Student: What is the target?

Tutor: A bacterial protein with a thioredoxin-like fold. The binder is a nanobody, numbered sequentially along its chain.

Student: Here is the target: MIIKILGPGCRNCRNLEKNTREALASLGIDAGIEAVTDYAQIAGYGLMQTPGLVVDGQLVLAGKVPSTEELTTILSSR

And the starting nanobody, our first template: QVQLQESGGGLVQAGGSLRLSCAVSGSIFSIHYMGWYRQAPGKQREFVASIAIDQPDKYRDSVKGRFTISRDNAKNTVYLQMNSLKPEDTAVYYCNALVRGRDSDDFQPFYWGQGTQVTVSS

Where is the site?

Tutor: It spans helical target residues, including Arg11, Asn12 and Tyr39 to Ala43, and loops around Leu47 to Pro51 and Gly63 to Val65. All structures and outcomes here are model predictions, untested by experiment.

Student: Substitutions are always in the binder. Does p.Asp106Asn make it less effective at binding?

Tutor: No, it is predicted to be about equally effective. This CDR3 residue trades its salt bridge to target Arg11 for a backbone hydrogen bond with Asn12. The template stays.

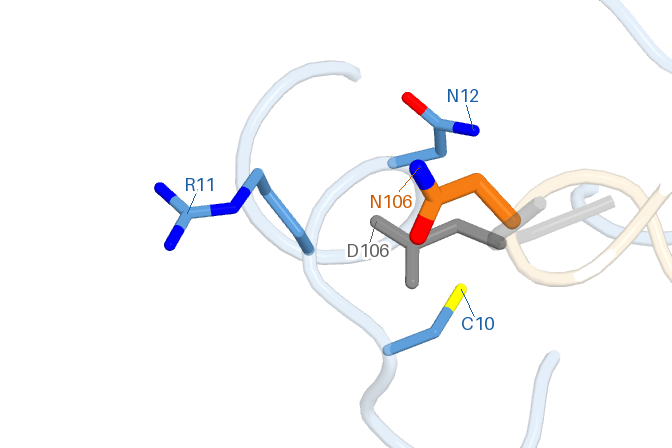
p.Asp106Asn near Arg11 and Asn12, with the old side chain gray, the new orange and target residues blue. The close-ups each come from a single predicted structure, whose polar contacts are dashed; some don't hold up in repeat predictions, and the text doesn't count them.

Student: I'm curious whether p.Asp106Thr holds the target more firmly than the template does.

Tutor: No, about as firmly in the model, so it is not kept. Thr106 only grazes target Asn12, but binder Asp105 takes over the Arg11 salt bridge, perhaps compensating.

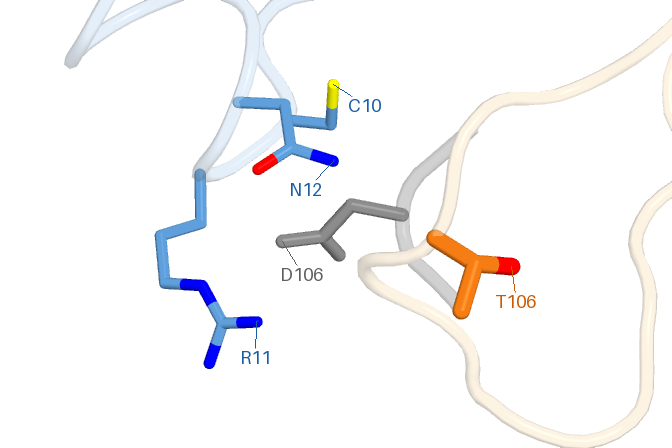
p.Asp106Thr beside target Cys10, Arg11 and Asn12.

Student: Are p.Lys58Glu, p.Asp106Gly and p.Gln108Asp together likely to make the binder stickier?

Tutor: No, predicted binding is about unchanged, and the template stays. In CDR2, Glu58 replaces a salt bridge to target Asp38 with like charges close together. Gly106 exchanges the Arg11 bridge for a backbone bond to Asn12, while Asp108 preserves the backbone pairing with Thr50. Gains and losses may cancel.

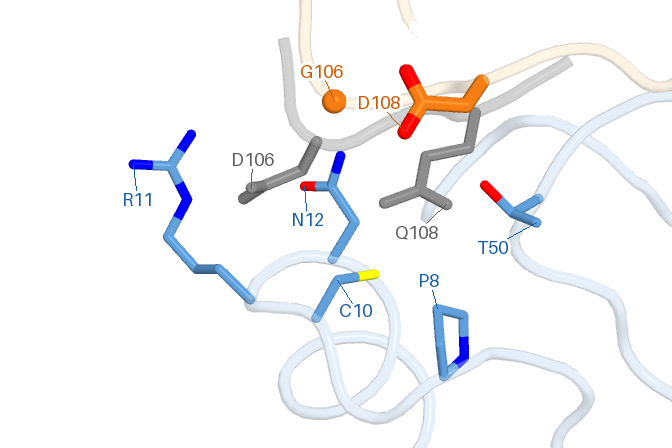
p.Gln108Asp and p.Asp106Gly with target Arg11, Asn12 and Thr50.

Student: Do p.Ser50Asp, p.Leu98Gln and p.Gln108Met render it less effective?

Tutor: Yes, less effective by prediction, with no reliable binding arrangement. In the template, Ser50 brushes target Ala40, Leu98 rests against Tyr39 and Gln108 pairs with Thr50. Adding charge and polarity beside Ala40 and Tyr39 may hurt, but no substitution is isolated.

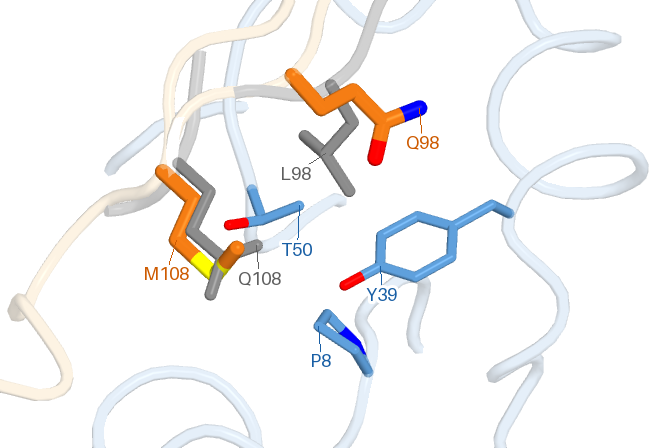
p.Gln108Met and p.Leu98Gln with target Tyr39 and Thr50.

Student: Would p.Gln55Trp leave the target more firmly bound?

Tutor: No, less firmly, the model suggests, and the placement becomes uncertain. Gln55 in CDR2 hydrogen-bonds to the backbone of target Thr37 and Tyr39. A bulky indole probably cannot reproduce what that flexible amide does.

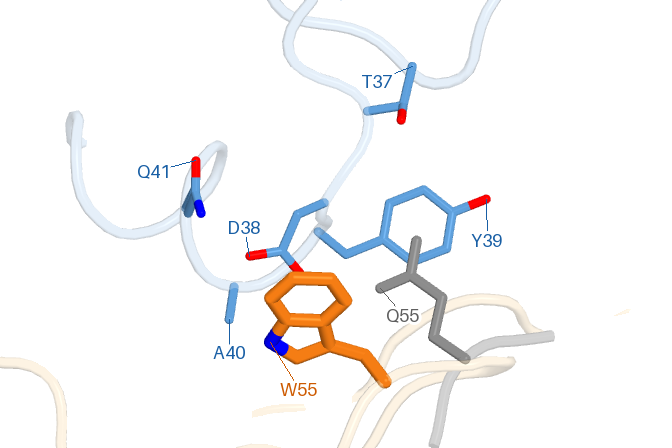
p.Gln55Trp beside target Thr37 to Gln41.

Student: Is a mutant with p.His32Ala, p.Ser50Arg and p.Ala52Thr likely to be stickier?

Tutor: No, it is predicted to be less sticky and cannot be placed convincingly. His32 and Ser50 lightly touch target Tyr39 and Ala40, respectively, and Ala52 sits against Tyr39. Larger residues at 50 and 52 might crowd this patch, though the blame cannot be assigned.

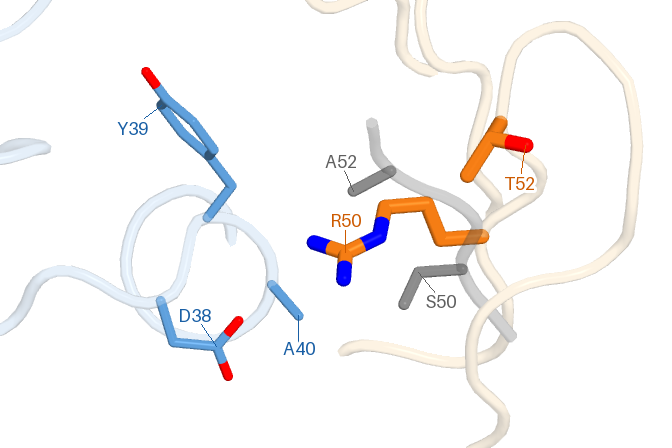
p.Ser50Arg and p.Ala52Thr facing target Asp38, Tyr39 and Ala40.

Student: Does p.Phe110Leu make binding less effective?

Tutor: No, about equally effective in the prediction, so Phe110 stays. Its ring lies against target Ile42, Ala43, Leu47 and Met48. Leucine retains only the Ala43 contact and the backbone pairing with Met48. Binder Tyr37 and Asp54 lose hydrogen bonds, but new contacts from His32 to target Tyr39 and from Tyr33 to Ala43 may offset that.

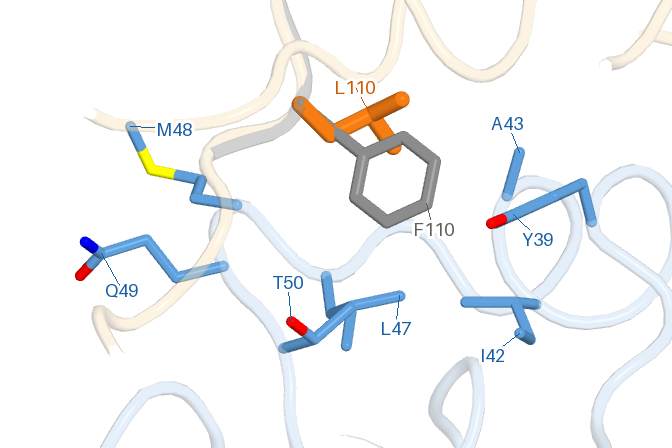
p.Phe110Leu among target Ile42, Ala43, Leu47 and Met48.

Student: Would p.Asn96Asp, p.Phe107Trp and p.Phe110Leu give a firmer hold?

Tutor: No, the expected hold is less firm, with no dependable complex. Asn96 skims target Ala43, while Phe107 nestles among Asn12, Gln49, Pro51 and Gly63 to Val65. Since Leu110 alone is tolerated, the new charge, the larger ring or the combination may be responsible.

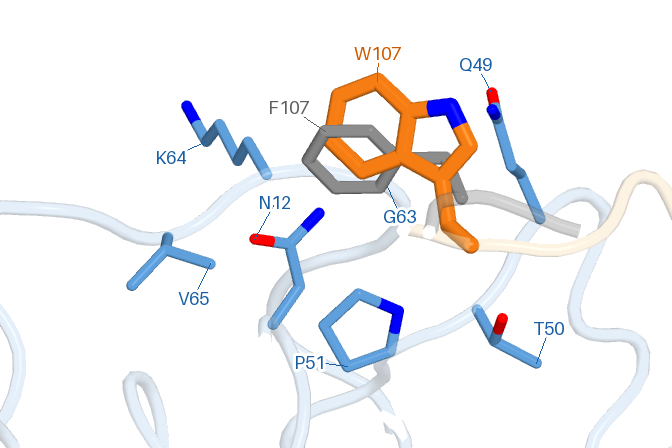
p.Phe107Trp near target Asn12, Gln49, Pro51 and Lys64.

Student: Is p.Pro109Asn likely to make it stickier?

Tutor: Yes, it is predicted to be stickier and becomes the template. Proline in CDR3 hardly reaches target Met48 and Gln49, whereas asparagine lies against Gln49 and hydrogen-bonds to it, plausibly explaining the gain. Binder His32 and Leu98 also settle against target Tyr39 and Thr50, respectively, although binder Tyr37 loses its bond to Ala40.

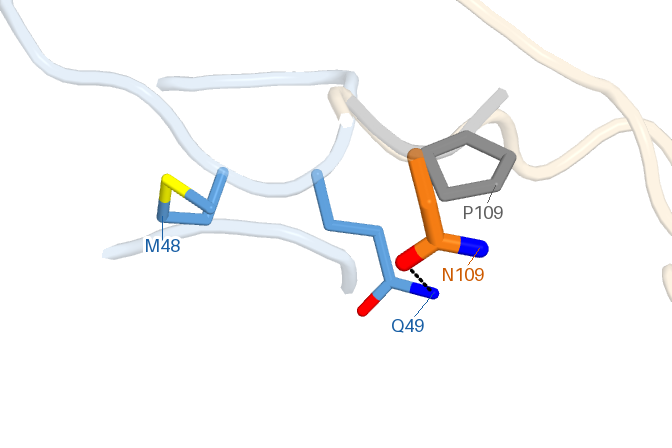
p.Pro109Asn beside target Met48 and Gln49.

Student: Does p.Phe107Leu render this template less effective?

Tutor: Yes, less effective, as modelled. Leucine keeps the contact with target Gln49 but loses Asn12, Pro51, Gly63 and Lys64. It seems too small to span the hollow that the ring fills.

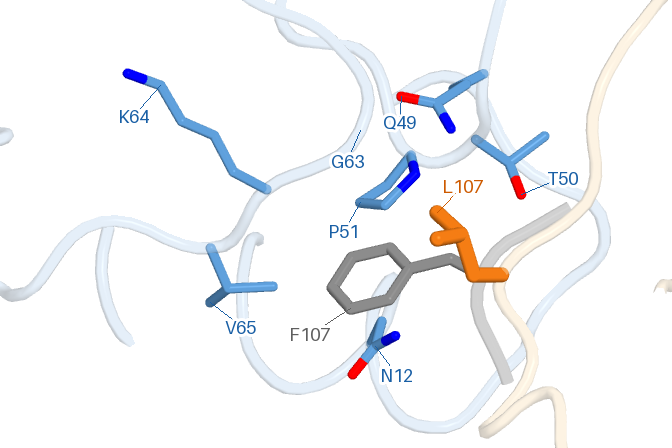
p.Phe107Leu with target Asn12, Gln49, Pro51, Gly63 and Lys64.

Student: I wonder whether p.Tyr33Arg, p.Asp105Lys and p.Asn109Ser bind the target more firmly.

Tutor: No, far less firmly by prediction, and no trustworthy arrangement emerges. The mutant gives up Tyr33's ring against target Tyr39 and Ala40, shortens Gln49's partner, and introduces a positive charge near Arg11. Any of these could contribute.

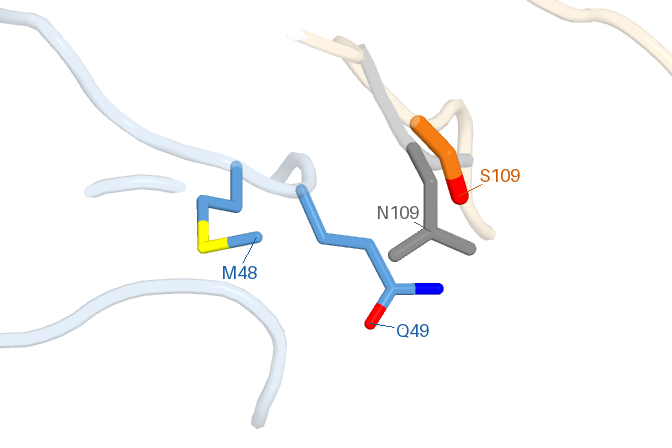
p.Asn109Ser beside target Met48 and Gln49.

Student: Are p.Gln55Phe, p.Lys58Asn and p.Phe107Tyr likely to add stickiness?

Tutor: No, the mutant is expected to be far less sticky, with its position unresolved. It removes the amide that bonds to the target backbone and the charge that pairs with Asp38, and adds a hydroxyl to the ring beside Pro51. Their separate effects are unknown.

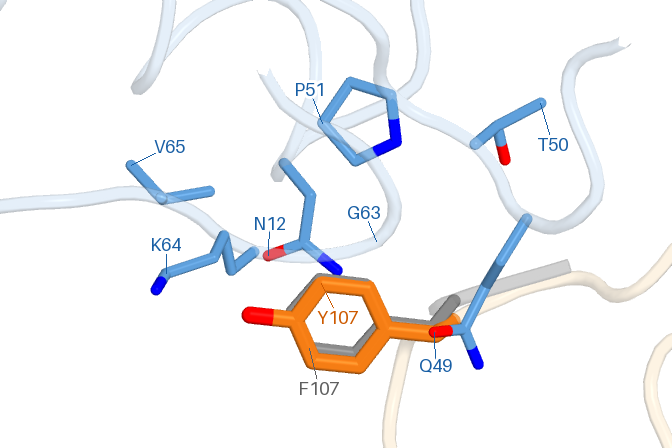
p.Phe107Tyr near target Asn12, Gln49, Pro51 and Lys64.

Student: Does p.Asn109Leu make the binder less effective?

Tutor: Yes, predicted binding is weaker. Leucine still touches target Gln49, but its side chain cannot hydrogen-bond. Together with the proline result, this suggests that the polar interaction matters.

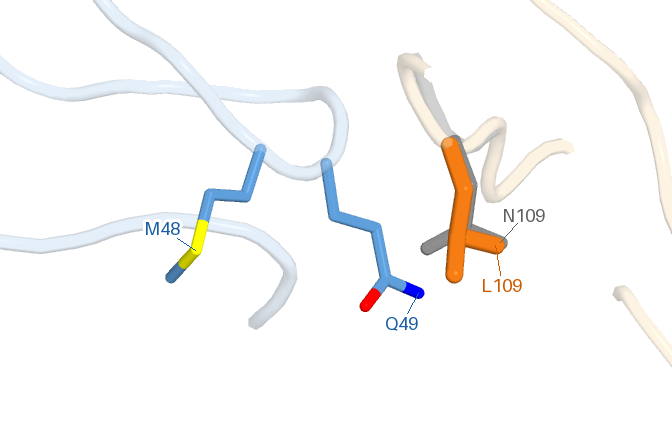
p.Asn109Leu beside target Met48 and Gln49.

Student: Would p.Phe110Tyr hold the target more firmly?

Tutor: No, less firmly in the model. Tyrosine adds a hydrogen bond to the backbone of target Tyr39, but the Leu47 contact goes, as does binder Leu98's contact with Thr50. Since leucine is tolerated here on the earlier template, this hydrophobic patch may simply accommodate a hydroxyl poorly.

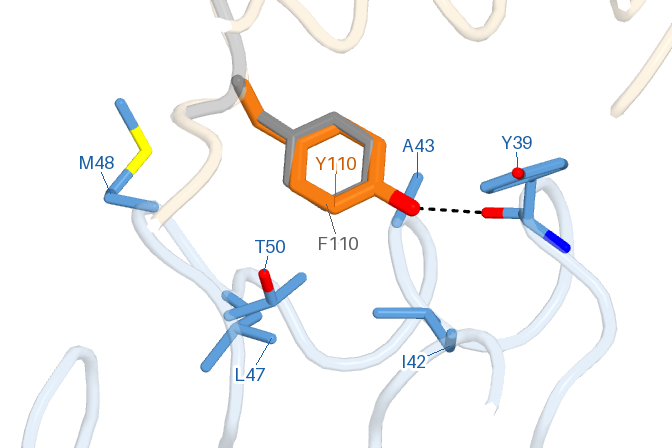
p.Phe110Tyr among target Tyr39, Ile42, Ala43, Leu47 and Met48.

Student: Are p.His32Ile, p.Asp106Gly and p.Gln108Asp likely to make it stickier?

Tutor: Yes, far stickier by prediction, making this the template. In CDR1, Ile32 lies against target Tyr39 as histidine does. Gly106 turns a glancing contact into a backbone bond with Asn12, and Asp108 maintains the Thr50 pairing. These modest differences do not explain so large a gain. The latter two substitutions bring no net benefit alongside Glu58 on the earlier template, and none can be credited alone.

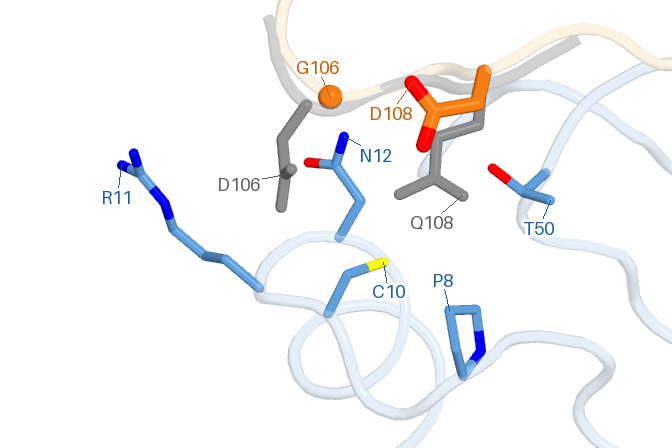
p.Gln108Asp and p.Asp106Gly with target Arg11, Asn12 and Thr50.

Student: Do p.Asp57Thr, p.Gly101Leu and p.Asp105Asn render it less effective?

Tutor: No, it is predicted to be more effective, and all three are kept. Positions 57 and 101 make no lasting target contact before or after. Asn105 retains the backbone bond with target Asn12 and adds hydrogen bonds to Arg11. That may help, although indirect effects from the other substitutions remain possible.

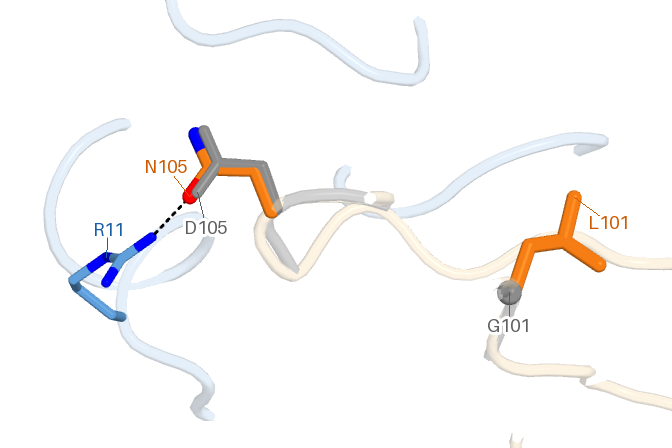
p.Asp105Asn and p.Gly101Leu with target Arg11.

Student: Which design is best overall?

Tutor: That last mutant, with a confidently modelled interface and far better predicted binding than the start: QVQLQESGGGLVQAGGSLRLSCAVSGSIFSIIYMGWYRQAPGKQREFVASIAIDQPTKYRDSVKGRFTISRDNAKNTVYLQMNSLKPEDTAVYYCNALVRLRDSNGFDNFYWGQGTQVTVSS

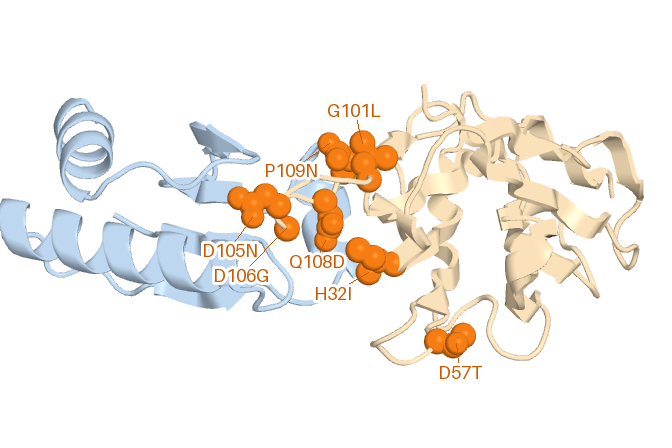
The final complex, with the target pale blue, the binder pale orange and changed side chains as orange spheres.

Student: So what does this target want from a binder?

Tutor: The predictions favor hydrophobic and aromatic cover around target Tyr39 and Ala40, supplied by binder Ile32, Tyr33, Phe47, Ala52 and Leu98. Beside it, Gln55 bonds to the target backbone and Lys58 pairs with Asp38.

In CDR3, they favor phenylalanine at 107, a hydrogen-bonding amide at 109 and a nonpolar side chain at 110, with the backbone at 108 and 110 pairing with target Thr50 and Met48. Asn105 and Gly106 meet Arg11 and Asn12 through hydrogen bonds, so a salt bridge there appears optional.

They disfavor tryptophan at 55, leucine at 107 or 109, and tyrosine at 110. New charges near Tyr39 and Ala40 also look risky, though that evidence comes only from combined substitutions.